Researcher: The target is a bacterial PadR family transcriptional regulator: MDNKVLRKLFLGFIQIHILHHAKEEEIYGTWMLEELREHGYEISAGTLYPILHSMEKDKLLDKKEVNVDGKIRKYYSITNKGESVLNEARAKAYELFKEIN

The starting binder is a nanobody: QLQLVESGGGLVQAGGSLRLSCTASGSTSFMGWFRQGPGKEREFVAVIEGELMLTYYVDSVKGRFTISRDNAKNTLYLQMNSLKSEDTAVYYCAAIRFSLNSKLYWGKGTRVTVSS

Predicted starting complex, target first:
């Protein structure tokens, strides 16, 4: 079994899911965490939140901070660059699935 | 840990149809079908992603096979229409639970024989 292929698929599809949902509406960390877990992606906040931060730093997402009941919540939405990456990433991620033996 | 149980295989005449099922003992990120024909290596057939329901098929089955899943029942389906003798194989259900240490699970397979 090639765990490298499975890890690449995991990271790729985490980013694909983030971009997909951020294209349709603004998202936030705890919501995204629960959505992924419901569909069989076992991911921690300690893994997901750095990914969101990195994607914002790379200009794939825009971040907006909003006060919700006295707490700052970080909302993310997709950028034009993020949309381009989403289109390319879907094809590449599915090619990796074929390498599973 | 995760168990996959296939059903629906059998003997069918060319041009006929079969529906395969695979029930998983828990949730999965991806479920898919692979097959191994006589004297051949196991090959990819189709895959479906559990949230976005995105599908991908090997070219030889496009238009004839349909993959689907029911997440409430943790069940994967493969509807096989217009069957050909080259579709004769043992069909294996496969599933992925994604994490930092993602695991790939296989069923024991269900045999499909297409006679002319």
């Amino acid at each position: 079994m090639d765990n490298k292929v499975l890890r690449k698929l995991f990271l790729g599809f985490i980013q694909i899911h983030i971009l997909h949902h951020a294209k349709e509406e603004e998202i936030y960390g705890t919501w995204m965490l629960e959505e992924l877990r419901e569909h069989g992606y076992e991911i921690s906040a300690g893994t997901l939140y750095p990914i969101l931060h990195s994607m914002e730093k790379d200009k794939l997402l825009d971040k907006k901070e909003v006060n919700v009941d006295g707490k700052i919540r970080k909302y993310y939405s997709i950028t034009n660059k993020g949309e381009s990456v989403l289109n390319e990433a879907r094809a590449k991620a599915y090619e990796l699935f074929k390498e599973i033996n | 840990q995760l168990q996959l149980v296939e059903s629906g295989g059998g003997l069918v005449q060319a041009g006929g149809s079969l529906r395969l099922s695979c029930t998983a003992s828990g949730s999965t990120s991806f479920m898919g079908w692979f097959r191994q024909g006589p004297g051949k290596e196991r090959e990819f057939v189709a895959v479906i992603e559990g949230e976005l329901m995105l599908t991908y098929y090997v070219d030889s089955v496009k238009g004839r096979f349909t993959i689907s899943r029911d997440n409430a029942k943790n069940t994967l389906y493969l509807q096989m229409n217009s069957l050909k003798s080259e579709d004769t194989a043992v069909y294996y259900c496969a599933a992925i639970r994604f994490s930092l240490n993602s695991k790939l699970y296989w069923g024991k397979g269900t045999r499909v024989t297409v006679s002319s």

Where do they meet?

Modeller: Numbering each chain sequentially, the nanobody covers a mostly helical site, including the target's hydrophobic L6, F10, F13, Y94 and F97, polar H17, H21 and E35, and loop G40 to E42. All structures and binding effects here are computed, so experiments might disagree.

Researcher: Take that nanobody as the template. What about T55D+S99I+L104F?

Modeller: T55 grazes target Y94, while S99 and L104 rest on target E42 and M1. The predicted loss is large, and with no reliable pose, the cause is unclear.

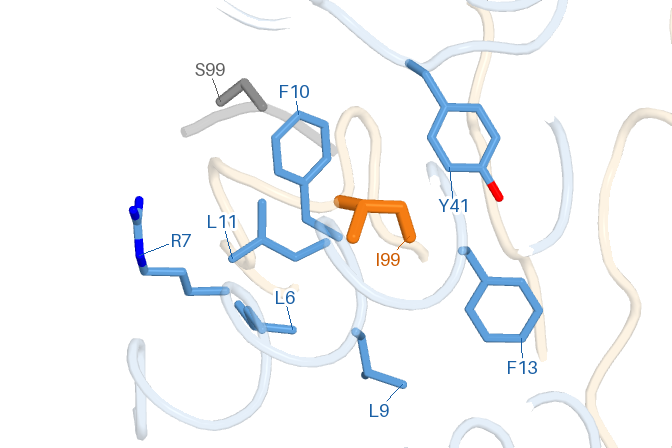
S99I overlaid on the earlier pose, with the old side chain gray, the new orange, and target residues including F10 blue. Dashes in these pictures mark polar contacts in a single prediction; the text follows the consensus of the predictions, so the two can differ.

Researcher: And S27R+F30Y+L54I?

Modeller: S27 brushes target G40, F30 sits among target F13, Y94 and F97, and L54 meets target R90 and Y94. The trial comes out behind in the prediction, without a dependable pose. Burying tyrosine's hydroxyl may contribute.

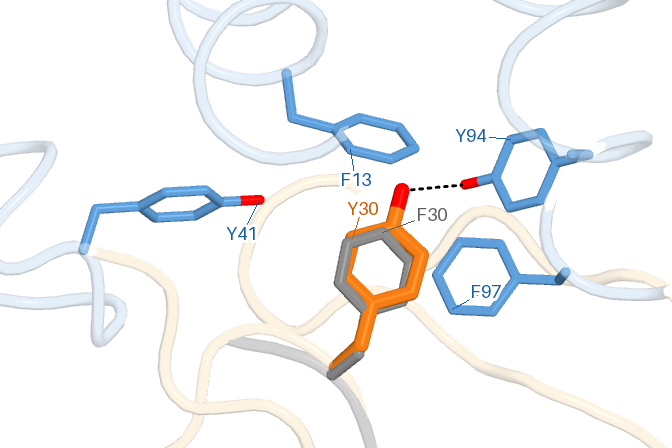
F30Y beside target F13, Y94 and F97.

Researcher: How does G50D+T55I+I96Q fare?

Modeller: G50 and T55 skim target H39 and Y94; I96 contacts target L6 and F97. The combination is predicted to weaken binding greatly. Its placement is uncertain, but polar glutamine may suit that greasy patch poorly.

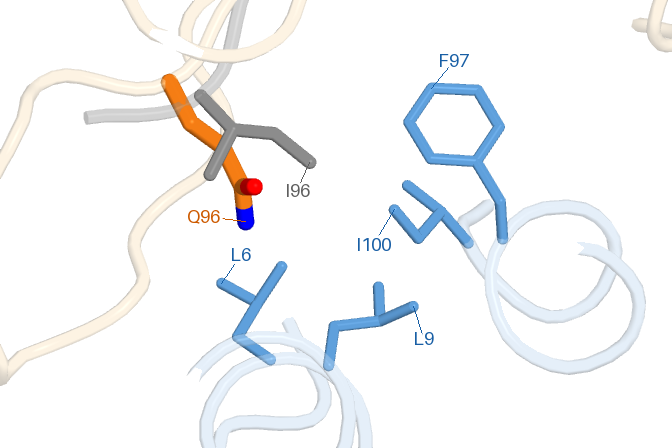
I96Q overlaid on the earlier pose, near target L6 and F97.

Researcher: What of L54I+I96W+R97Y?

Modeller: L54 touches target R90 and Y94, I96 touches target L6 and F97, and R97 forms a salt bridge with target E42. The predicted loss is again large, with no trustworthy pose. Tryptophan might crowd position 96.

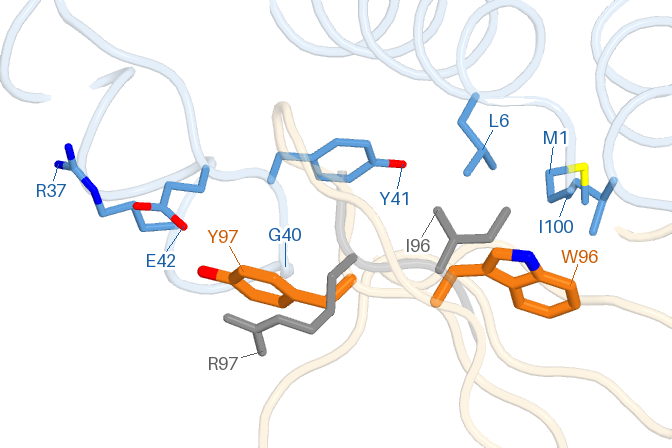
I96W+R97Y near target L6 and E42.

Researcher: L52V alone?

Modeller: L52 lies against target H17 and H20. The replacement is expected to reduce affinity. No clear pose emerges, though valine may be too short to reach them.

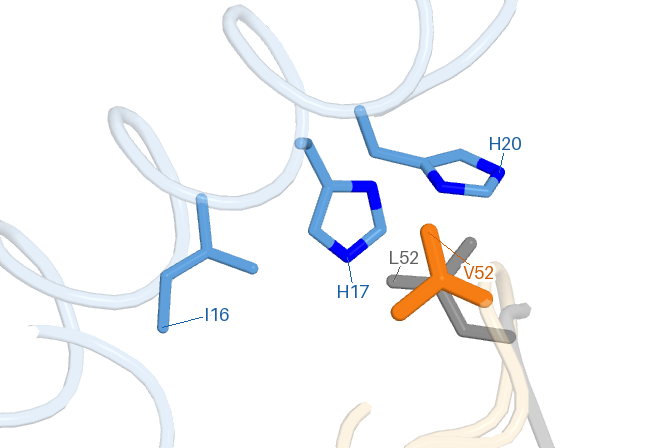
L52V beside target H17 and H20.

Researcher: And I96L?

Modeller: This rearranges the side chain touching target L6 and F97, and is predicted to be severely damaging. There is no reliable pose, but leucine matches isoleucine's size and hydrophobicity, so shape probably matters here.

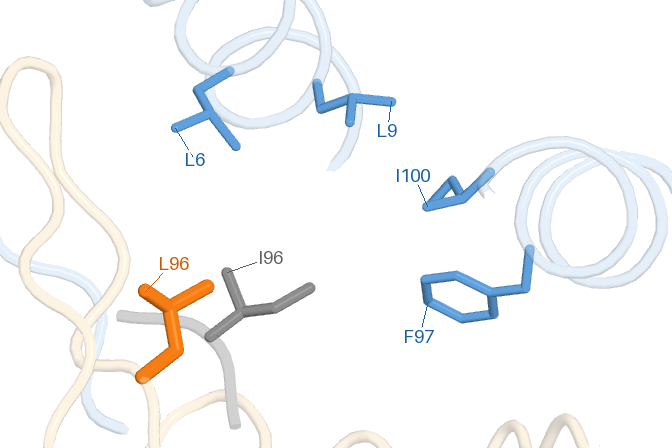
I96L near target L6 and F97.

Researcher: What does L54W do?

Modeller: L54 contacts target R90 and Y94, its backbone hydrogen-bonding to the latter. The replacement is predicted to strengthen binding and enters the template. Tryptophan meets target F13, I16, L86 and R90, its broad ring plausibly filling a hydrophobic recess. Binder Y56 gains packing on target R90 and a hydrogen bond to its backbone, while binder S99 loosens from target E42.

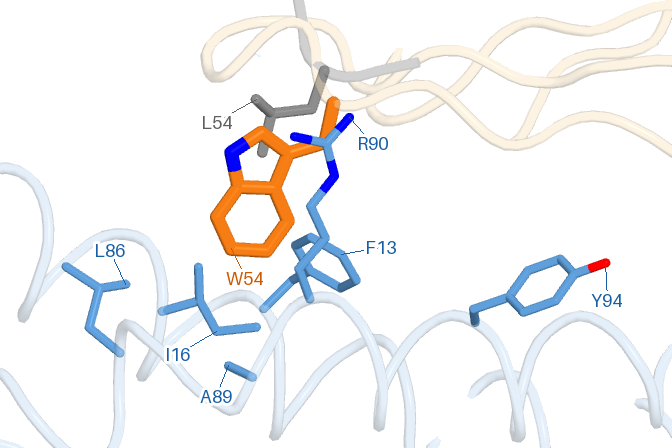
L54W among target F13, I16, L86 and R90.

Researcher: How about F30Y+F98Y+S102N?

Modeller: F30 touches target F13 and F97, and S102 touches target L6. F98 covers target L6, L9, F10 and Y41, pairing backbones with target G40 and E42. The trial falls far behind in the prediction and lacks a settled pose. Added polar groups may disagree with these hydrophobic surroundings.

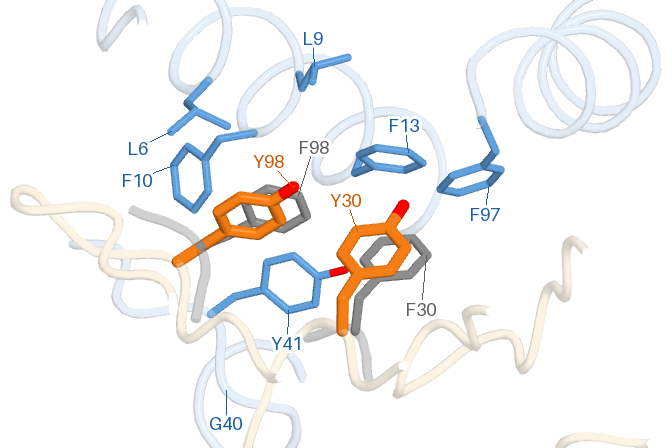
F30Y+F98Y near target F10, F13 and Y41.

Researcher: And K103R?

Modeller: K103 has no consistent target contact. The replacement is predicted to be tolerated, without gain, so the template stays. Arginine keeps the charge and only grazes target L6.

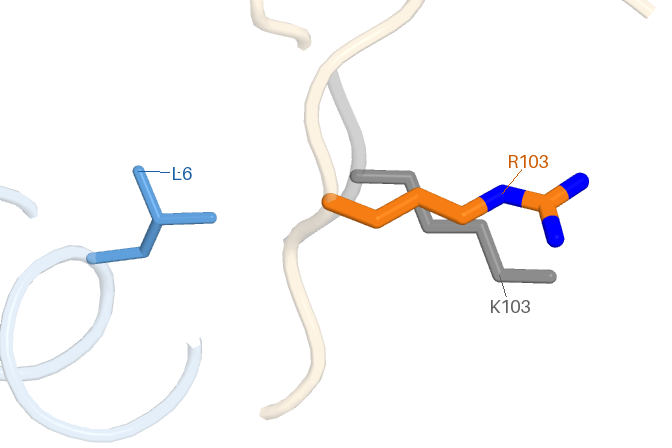
K103R near target L6.

Researcher: What happens with F30D+R97Q+S99Y?

Modeller: F30 contacts target F13 and F97, R97 pairs with target E42, and S99 skims target F10 and E42. Affinity is expected to drop sharply. The pose is unresolved, but burying aspartate among aromatic rings could be costly.

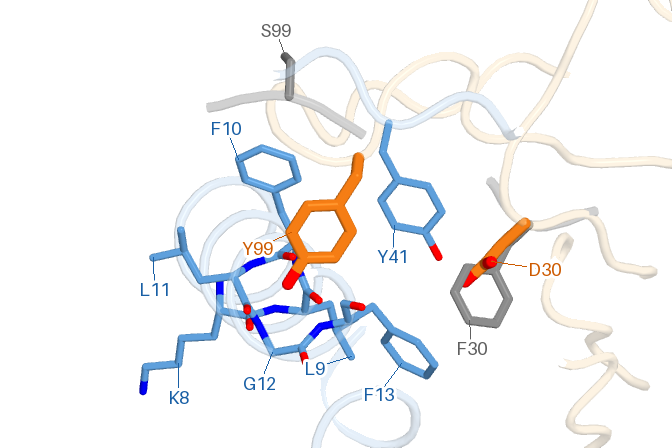
F30D+S99Y overlaid on the earlier pose, near target F10 and F13.

Researcher: And G50S+L52I+F98G?

Modeller: G50 brushes target H39, L52 meets target H17 and H20, and F98's ring covers target L6, L9, F10 and Y41. This is a predicted gain, and all three join the template. Serine packs against target H39 and hydrogen-bonds to its backbone; isoleucine contacts target F13 and H20. Glycine keeps the backbone bonds to target G40 and E42, suggesting these matter more than the ring. Binder F30 gains target Y41, while binder S29 loses its bond to target G40. No replacement can be credited alone.

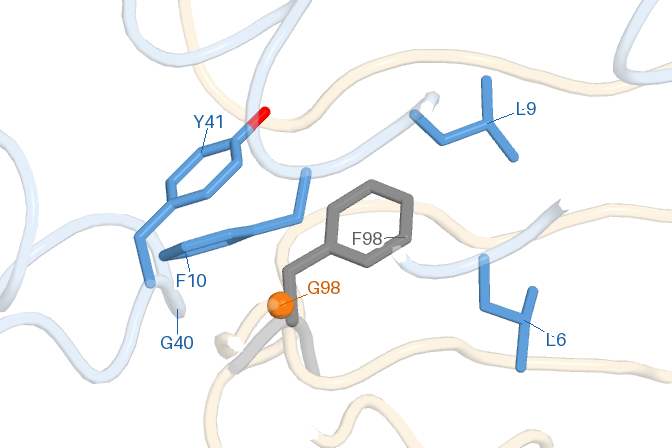
F98G beside target F10, G40 and Y41.

Researcher: What about S102A?

Modeller: S102 rests on target L6. Predicted binding is essentially unchanged, and the template stays. Alanine keeps that contact, so the hydroxyl seems dispensable; binder L100 also reaches target L11.

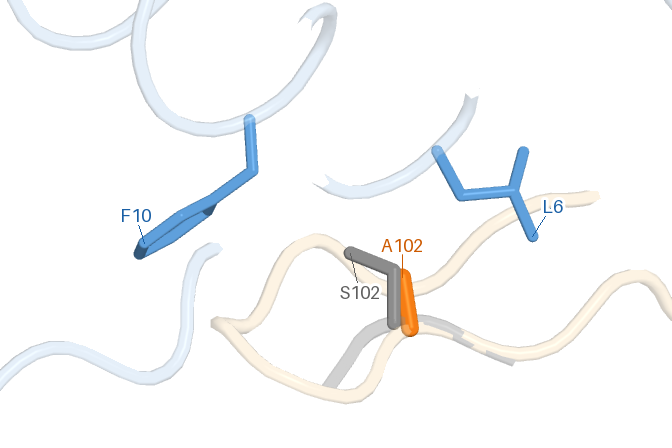
S102A near target L6 and F10.

Researcher: And G98T+S99R+S102H?

Modeller: G98 pairs with the target loop, S99 grazes target F10 and E42, and S102 touches target L6. The set is predicted to be highly damaging, leaving no credible pose. Larger side chains might disrupt the backbone pairing.

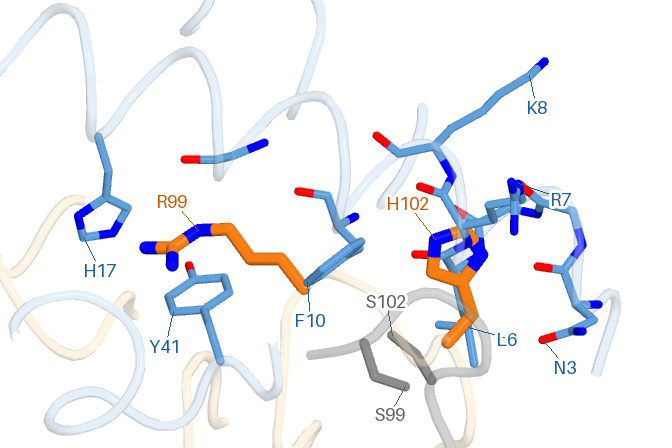
S99R+S102H overlaid on the earlier pose, near target L6, R7 and F10.

Researcher: What if W54L restores the leucine?

Modeller: W54 contacts target F13, I16, L86 and R90. Reverting brings a large predicted loss. Leucine keeps target F13 and R90 but misses I16 and L86, and binder Y56 stops packing against target R90. Tryptophan's reach appears important.

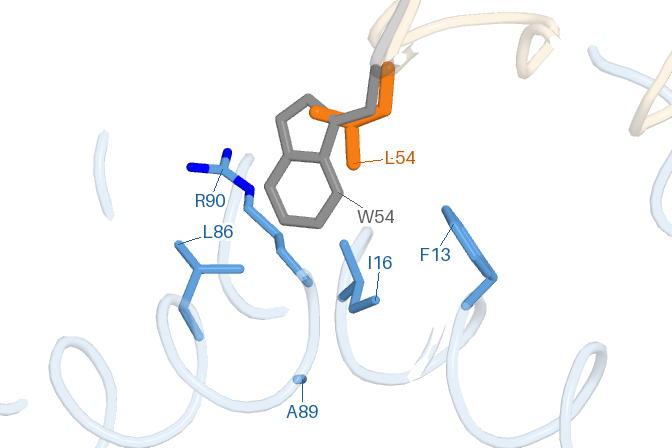
W54L among target F13, I16, L86 and R90.

Researcher: How does S27L+S50N+R97H compare?

Modeller: S27 skims target E38 and G40, S50 bonds to target H39, and R97 pairs with target E42. The prediction comes out about level, so the template stands. Leucine stays peripheral, asparagine preserves the H39 bond, and histidine hydrogen-bonds to E42, suggesting the salt bridge is replaceable. Binder E51 loses its packing against target E35.

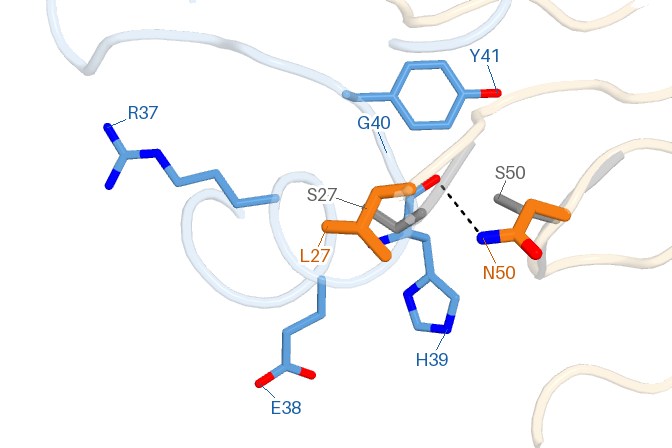
S27L+S50N near target E38, H39 and G40.

Researcher: And T28Y+E51S+R97Y?

Modeller: T28 brushes target H39 and G40, and R97 bridges to target E42. E51 hydrogen-bonds to target H17 and H21 but sits near the likewise negative target E35. The trial is expected to enhance affinity and becomes the template. Serine gives up the histidine bonds and bonds to E35, plausibly relieving repulsion. Binder Y97 lies against target G40 and E42, while Y28 remains peripheral. Binder D59 gains bonds to target Y94 and binder F44 reaches target K98, though binder F30, S50 and I52 lose some packing. Individual contributions cannot be separated.

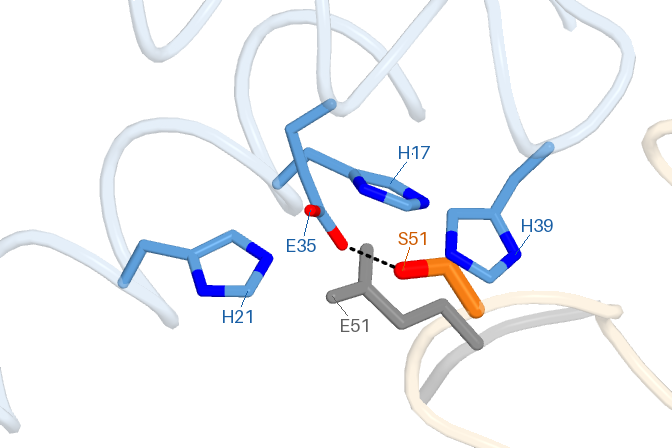
E51S among target H17, H21, E35 and H39.

Researcher: What about Y28F+S29I+L100F?

Modeller: Y28 grazes target H39 and G40, S29 touches target Y41, and L100 contacts target F10, its backbone bonding to target R7. The trial is predicted to weaken binding. I29 adds target F10 and G40, and F100 spreads over target R7, F10, L11 and T47, but F28 makes no steady contact. Hydrogen bonds from binder S51 to target E35 and binder D59's side chain to target Y94 disappear, perhaps outweighing the extra packing.

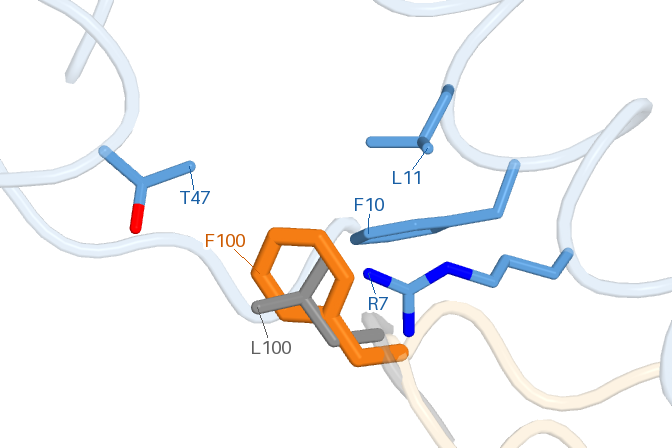
L100F beside target R7, F10, L11 and T47.

Researcher: Which design is best overall?

Modeller: The one carrying T28Y+G50S+E51S+L52I+L54W+R97Y+F98G, far ahead of the start in the prediction, with a confidently modelled interface: QLQLVESGGGLVQAGGSLRLSCTASGSYSFMGWFRQGPGKEREFVAVIESSIMWTYYVDSVKGRFTISRDNAKNTLYLQMNSLKSEDTAVYYCAAIYGSLNSKLYWGKGTRVTVSS

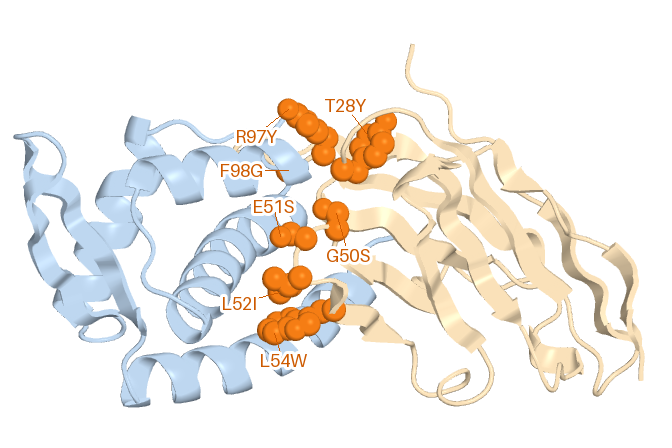
The final complex, target pale blue and binder pale orange, with replaced side chains as orange spheres.

Researcher: So what does this target want?

Modeller: The predictions most clearly favor tryptophan at binder position 54, reaching target I16 and L86, and isoleucine at 96, against target L6. Binder aromatics F30, F44 and Y56 cover the target's F13, Y94 and F97 patch, and position 52 suits leucine or isoleucine against target H20.

The favored polar contacts come from binder E49 to target H17 and Y41, small neutral hydrogen-bonders at 50 and 51 to target H39 and E35, and the backbone at 98 to the target loop. Position 97 accommodates arginine, histidine or tyrosine beside target E42.

The predictions disfavor valine at 52 and leucine at 54 or 96. Less certainly, since those replacements come in groups, they argue against added polarity at 30 and bulk at 99 or 102.